# Designing a minibinder for a tRNA-binding protein

This site on a tRNA-binding protein from a SAR116 cluster bacterium poses a mixed chemical problem. Its lysines carry positive charges on long hydrocarbon stems, among small nonpolar residues and exposed loop backbone. A 94-residue minibinder must balance charge pairing, hydrogen bonding and nonpolar contact. All structures and outcomes here are computed predictions, and none comes from an assay.

Target: MLSSNNEEISINDFSKLNLVLGTILEASKNVKAKKPAYILKIDFGTKVGLKYTSAQITNYPLKELIGRQVVAVCNLPSKKVAGFTSEVLILGAISGKNVHLLRPDIELENGTLIG

Starting binder: GLRELAEEAVEDVMGVVAELGEEQARLAGEYLRFLVETEDEDYLDYTEEDGIEQFLYILEDEDEEETEERARIKARALRLFRRFIRIVLRYRNQ

Structure prediction before any mutation:
């Protein structure tokens, strides 16, 4: 059962999201997370810069994450969880307990806007 | 008190985890010490099952093949961890 909000929004609401393409540079275990998670260092290009986040994407081996492009929302307030501050929210398709990361079907520059 | 018992349990767990490797020991030590020391309200609803899942995840090594010896060490570590986490959860309910 989906628990999403079906309330309509405007295109202006959508336009408030700063959706940006980045590349994962580093990944490591987040041992202080409540659930298995990785700490990621992501390059979003020169305007947005380098960002850190914690993500529950341990269905990916760490080695597969390095160099992978991802889509993230970059203008949410930072969120502190268990002493770690996530600066962005990475988008993924949810299938059961697994998260499948989103990316373009071709490699593009870090910082490319997503719309 | 319960905090002292939890700290003693950390040493018991670490004695076993060290047999798995330096990286696992470092990560486990960081995690166990965090659980003893944290006052983060996000952990008020932390359960034994949450702890077991995270502990086993921390002990995983993508680059190492699972052997019978490593499985036995992990099983021993898990038994000690169950005792540890139960002490920590009781300590937080004071």
């Amino acid at each position: 059962m989906l628990s999403s909000n079906n309330e309509e929004i405007s295109i202006n609401d959508f336009s408030k999201l700063n959706l940006v393409l980045g590349t994962i540079l580093e990944a490591s275990k987040n041992v202080k997370a409540k659930k298995p998670a990785y700490i990621l260092k992501i390059d979003f290009g020169t305007k947005v810069g380098l960002k850190y986040t914690s993500a529950q994407i341990t269905n990916y081996p760490l080695k597969e994450l390095i160099g992978r492009q991802v889509v993230a929302v970059c203008n949410l307030p930072s969120k502190k969880v268990a002493g770690f501050t996530s600066e962005v929210l990475i988008l993924g398709a949810i299938s059961g307990k697994n998260v499948h990361l989103l990316r373009p079907d071709i490699e593009l520059e870090n910082g490319t806007l997503i719309g | 008190g319960l905090r002292e018992l939890a700290e003693e349990a950390v040493e018991d767990v670490m004695g076993v985890v060290a047999e798995l490797g330096e990286e696992q020991a470092r990560l486990a030590g960081e995690y166990l010490r965090f659980l003893v020391e944290t006052e983060d309200e996000d952990y008020l609803d932390y359960t034994e099952e949450d702890g077991i899942e995270q502990f086993l995840y921390i002990l995983e090594d993508e680059d190492e093949e699972e052997t019978e010896e490593r499985a036995r060490i992990k099983a021993r570590a898990l038994r000690l961890f169950r005792r540890f986490i139960r002490i920590v959860l009781r300590y937080r309910n004071q």

Substitutions are always in the binder. Each mutant is compared with the parent, the best design so far.

## 1. L27->K

Problem: L27, in helix 2, rests against target V31. Is the L27->K mutant predicted to be a poorer binder than the parent?

Solution: Yes, far poorer. The lysine still reaches V31, but binder I58 loses its backbone hydrogen bond to target K29. A positive charge probably sits badly beside a valine flanked by lysines.

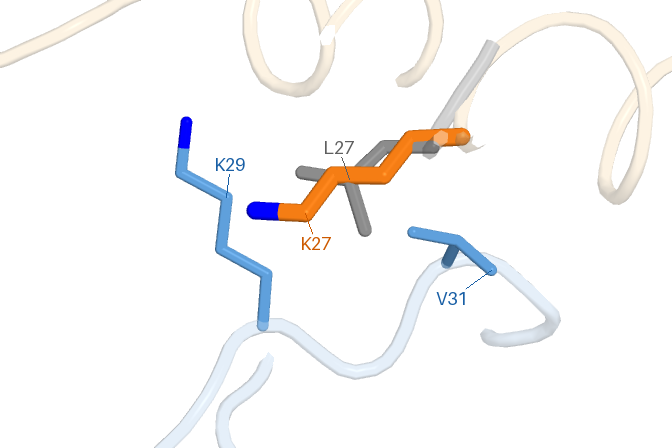
L27->K near target K29 and V31, with the old side chain gray, the new one orange and target residues blue. Dashes in these pictures mark polar contacts in a single prediction; only those that persist from model to model count as bonds in the text.

## 2. D40->M

Problem: Loop residue D40 hydrogen-bonds to the backbone of target A82. Does D40->M tighten or loosen predicted binding?

Solution: It loosens it, by the look of it. Methionine makes no lasting contact, and binder Y43 loses its bond to the backbone of target K34. The aspartate may help position this loop.

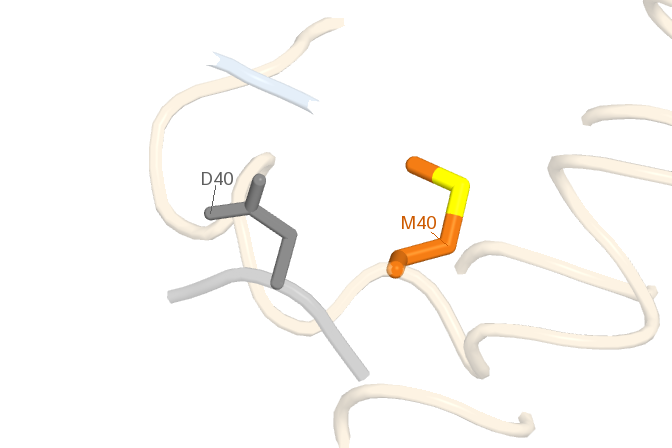
D40->M, with the old binder laid onto the new pose and no target residue near enough to draw.

## 3. Y43->V, E60->Q, E62->Q

Problem: Y43 hydrogen-bonds to the target backbone at K32 and K34 and lies against K34 and A82. E60's backbone bonds to target K29, while E62 meets target P61 and L62. What is the expected effect of these loop substitutions?

Solution: They are expected to diminish binding. Q60 keeps its bond and Q62 gains one to target Y38, but V43 falls out of contact. Losing the tyrosine's reach is a plausible cause, though it is not tested alone.

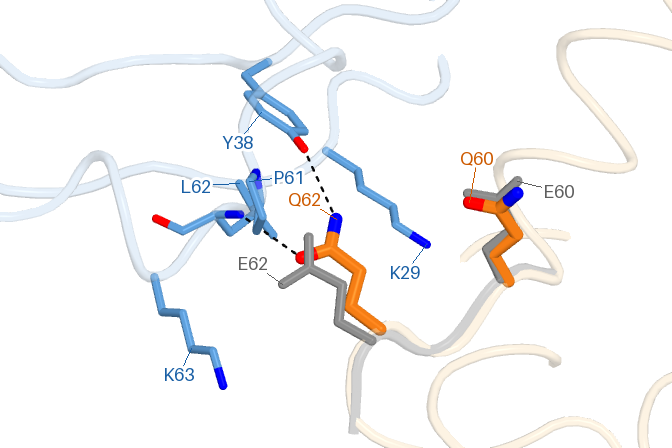
E62->Q and E60->Q with target K29, Y38, P61, L62 and K63.

## 4. Y57->M

Problem: Y57, in helix 3, nestles among target K29, P36, Y38 and T58 and hydrogen-bonds to the backbone of A37. True or false: Y57->M is predicted to favor binding.

Solution: True, and this mutant becomes the parent. Methionine keeps K29, P36 and T58, along with the backbone bond to K29, but gives up A37 and Y38. Perhaps the hydroxyl costs more to strip of water than its bond repays.

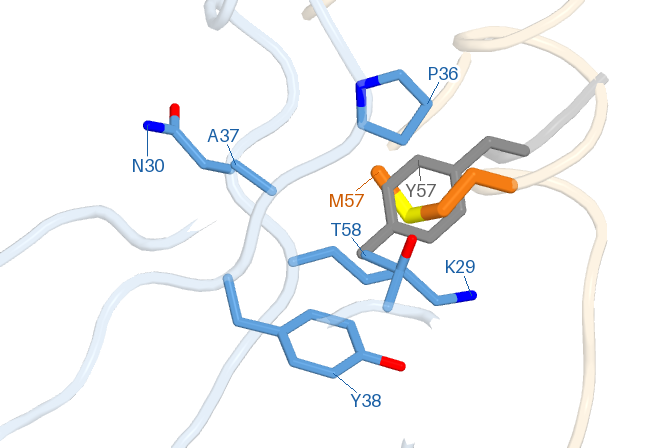
Y57->M with target K29, P36, A37, Y38 and T58.

## 5. G15->A, Q24->H, M57->F

Problem: G15 and Q24 lie away from the interface, while M57 touches target K29, P36 and T58. Does this mutant enhance predicted binding?

Solution: No, it is about unaltered, so the parent stays. F57 adds target A37 and Y38, binder E62 slips off target P61, and A15 and H24 remain out of contact. Either nonpolar side chain seems acceptable at 57.

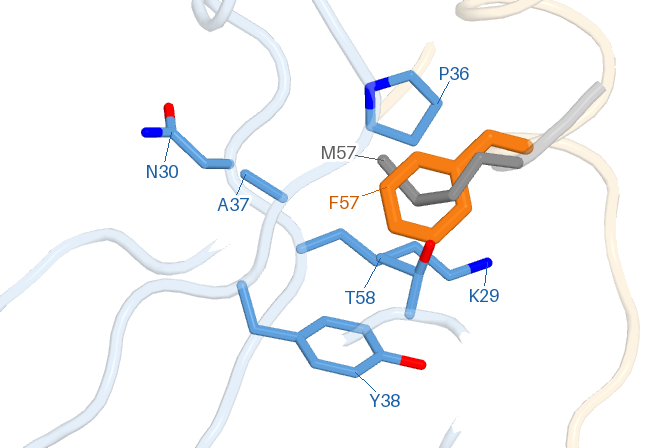
M57->F with target K29, P36, A37, Y38 and T58.

## 6. F34->K, D50->N, E60->N

Problem: F34 leans on target K32 and A82, D50 forms a salt bridge with target K35, and E60's backbone bonds to target K29. Do these substitutions compromise predicted binding?

Solution: Yes, severely. The complex cannot be modelled reliably, so new contacts are unknown. Adding a positive charge and removing acids plausibly works against a lysine-rich surface.

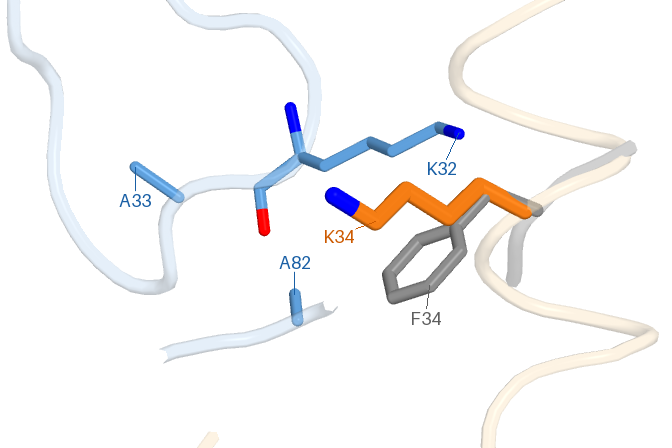
F34->K laid onto the earlier design's pose, near target K32, A33 and A82.

## 7. F34->A, Y46->E, I58->M

Problem: F34 covers target K32 and A82, Y46 lies along target K34, and I58 meets target V31 and K29. Is this mutant predicted to bind more poorly than the parent?

Solution: Yes, much more poorly. A34 and E46 both lose touch with the target, M58 keeps only V31, and binder D45 loses its salt bridge to target K34. New contacts elsewhere apparently cannot replace rings lying against lysine stems, though the substitutions cannot be separated.

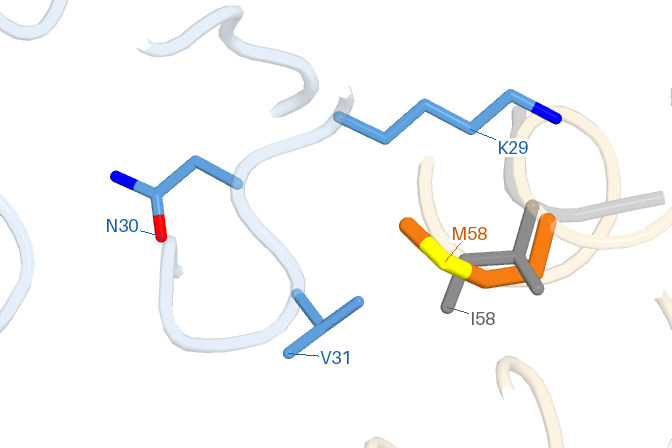
I58->M with target K29, N30 and V31.

## 8. E30->K, Y43->S, E60->R

Problem: E30 touches target V31, Y43 engages target K32 and K34, and E60's backbone bonds to target K29. Do these substitutions tighten or loosen modelled binding?

Solution: They loosen it greatly, and no trustworthy binding arrangement emerges. Charge reversals near the target's lysines and the missing tyrosine ring could all contribute.

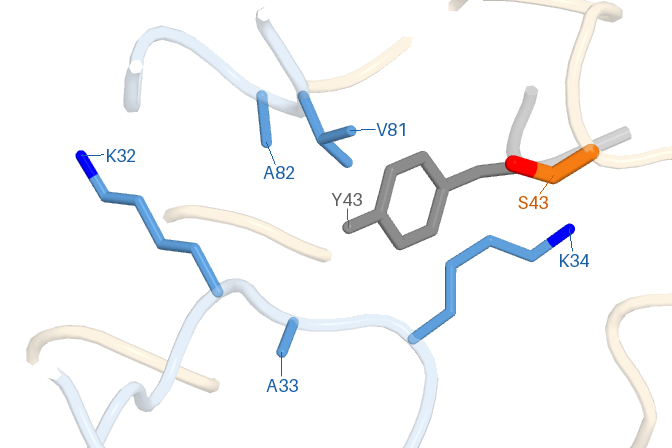
Y43->S laid onto the earlier design's pose, near target K32, A33, K34, V81 and A82.

## 9. Y31->F, M57->F, I58->L

Problem: Y31 and I58 both touch target V31, I58's backbone bonds to target K29, and M57 sits by target K29, P36 and T58. What effect on binding is expected?

Solution: Binding is expected to be enhanced, and this mutant becomes the parent. F31 keeps V31, F57 adds Y38, and L58 trades the backbone bond for nonpolar contact with K29 while keeping V31. A snugger hydrophobic fit is the likely reason, but no single substitution can take the credit.

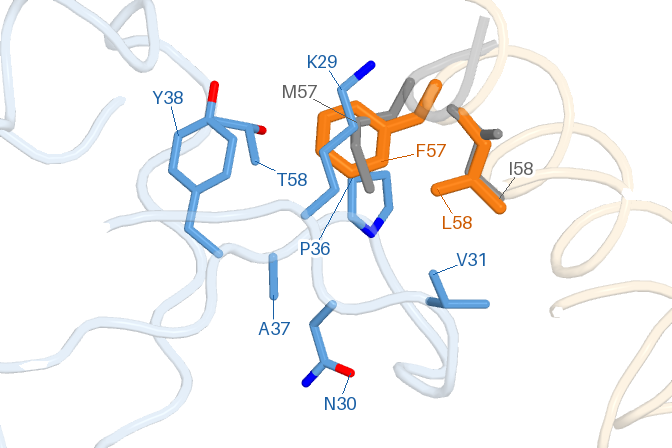
M57->F and I58->L with target K29, V31, P36, Y38 and T58.

## 10. F34->Q

Problem: In this parent, F34 rests on target K32. True or false: F34->Q is predicted to favor binding.

Solution: False; it is predicted to disfavor binding. Glutamine still touches K32, but binder Y43 loses target A82. The ring may both cover the lysine stem and brace Y43.

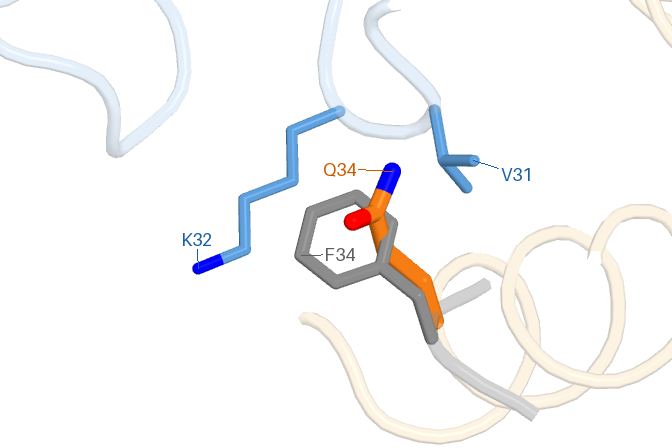
F34->Q with target V31 and K32.

## 11. F34->I, Y46->I, F57->N

Problem: F34 contacts target K32, Y46 contacts target K34, and F57 spans target K29, P36, Y38 and T58. Does replacing these rings enhance predicted binding?

Solution: No, it sharply reduces it. Each isoleucine still meets its lysine, but N57 keeps only P36 and the backbone bond to K29. A small polar residue probably fills that hollow poorly, and the isoleucines may add to the cost.

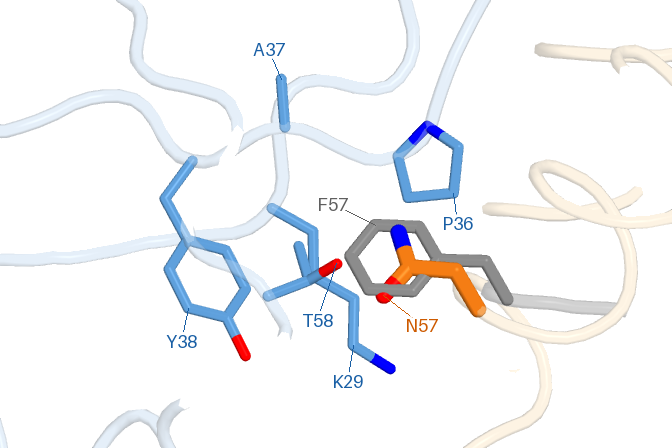
F57->N with target K29, P36, A37, Y38 and T58.

## 12. E60->D

Problem: E60 hydrogen-bonds through its backbone to target K29. Does E60->D compromise predicted binding?

Solution: No, it roughly matches the parent, which is retained. D60 makes the same bond, as one might expect when the side chain takes no part.

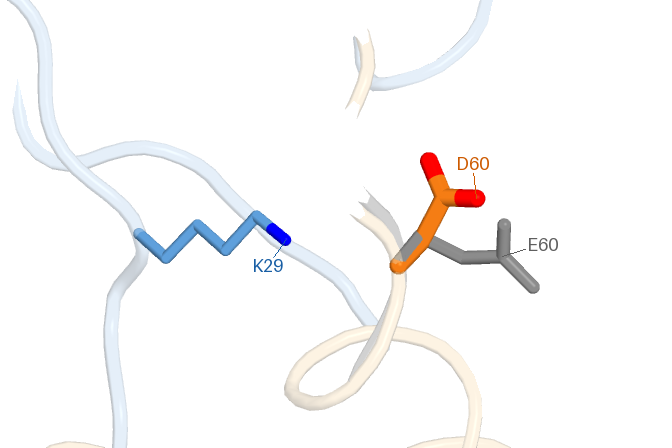
E60->D with target K29.

## 13. E30->Y, Q54->M, E62->L

Problem: E30 touches target V31, and Q54 hydrogen-bonds to the target backbone at N30, V31 and A33. E62 meets target P61 and L62 and bonds to the backbone of L62 and K63. Is this mutant a poorer binder in the prediction?

Solution: Yes, poorer. Y30 keeps V31, M54 swaps its hydrogen bonds for contact along target A33 to P36, and L62 of the binder keeps only target P61. Lost hydrogen bonds or lost negative charge could be responsible.

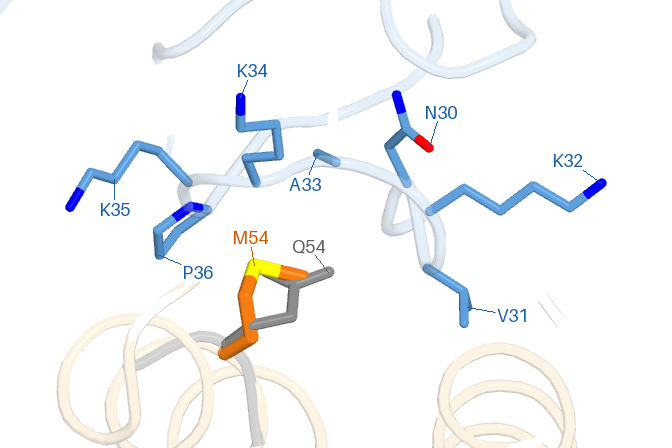
Q54->M with the target stretch from N30 to P36.

## 14. E60->G

Problem: E60 meets target K29 through a backbone hydrogen bond. With E60->G, is predicted binding tightened or loosened?

Solution: Seemingly neither, and the parent stands. Glycine preserves the bond, and binder Y43 gains one to the backbone of target K34. The side chain at 60 appears dispensable.

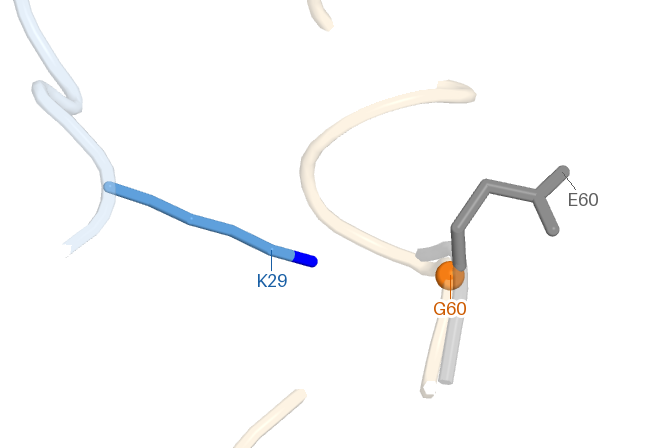
E60->G with target K29.

## 15. F34->D, Y43->Q, D50->Y

Problem: F34 lies on target K32, Y43 engages target K32, K34 and A82, and D50 pairs with target K35. What is the expected effect of these substitutions?

Solution: They are expected to diminish binding greatly. D34 forms a salt bridge with K32, but Q43 only grazes target K34, and Y50 touches K35 without pairing charges. The new bridge apparently cannot offset the lost rings and the old bridge.

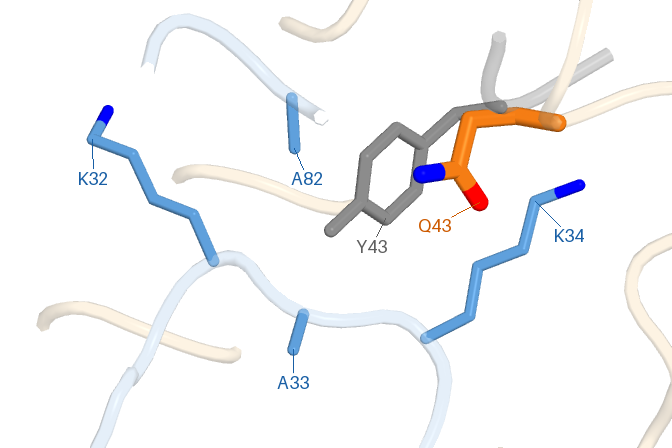
Y43->Q with target K32, A33, K34 and A82.

## 16. Q54->M

Problem: Q54 hydrogen-bonds to the target backbone at N30, V31 and A33. True or false: Q54->M alone is predicted to favor binding.

Solution: False; predicted binding is about unaffected, and the parent stays. Methionine lies against target V31 and A33 to P36, and binder E53 gains a salt bridge with target K35. These seem to offset the lost bonds, so mutant 13's decline more likely involves E30->Y or E62->L.

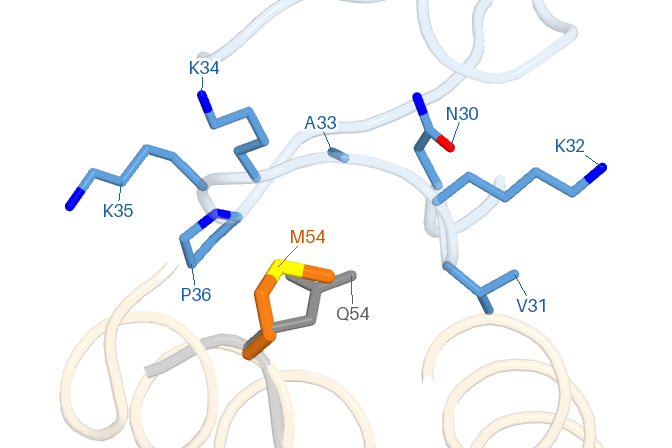
Q54->M on its own, with target N30 to P36.

## What this target wants

The best design is mutant 9, which differs from the start by Y31->F, Y57->F and I58->L. It is predicted to bind far better than the start, with a confidently modelled interface.

Final binder: GLRELAEEAVEDVMGVVAELGEEQARLAGEFLRFLVETEDEDYLDYTEEDGIEQFLFLLEDEDEEETEERARIKARALRLFRRFIRIVLRYRNQ

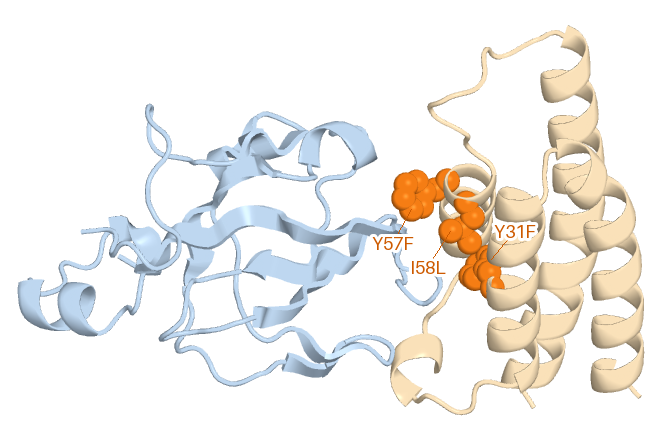
The final complex, with the target pale blue, the binder pale orange and side chains that differ from the start as orange spheres.

The predictions favor nonpolar binder residues L27, F31 and L58 around target V31. At binder position 57, they favor phenylalanine or methionine against target K29, P36 and T58.

They also favor rings along lysine stems: binder F34 on target K32, and binder Y43 and Y46 on target K34. Of these, only position 34 is tested alone. Binder acids D45, D50 and D63 pair with target K34, K35 and K63, respectively, and the predictions support keeping D40. Position 54 accepts glutamine or methionine, while 60 works through its backbone and tolerates aspartate or glycine.

The changes to avoid, on these predictions, are adding positive charge near the target's lysines and replacing the interface rings with small or polar side chains.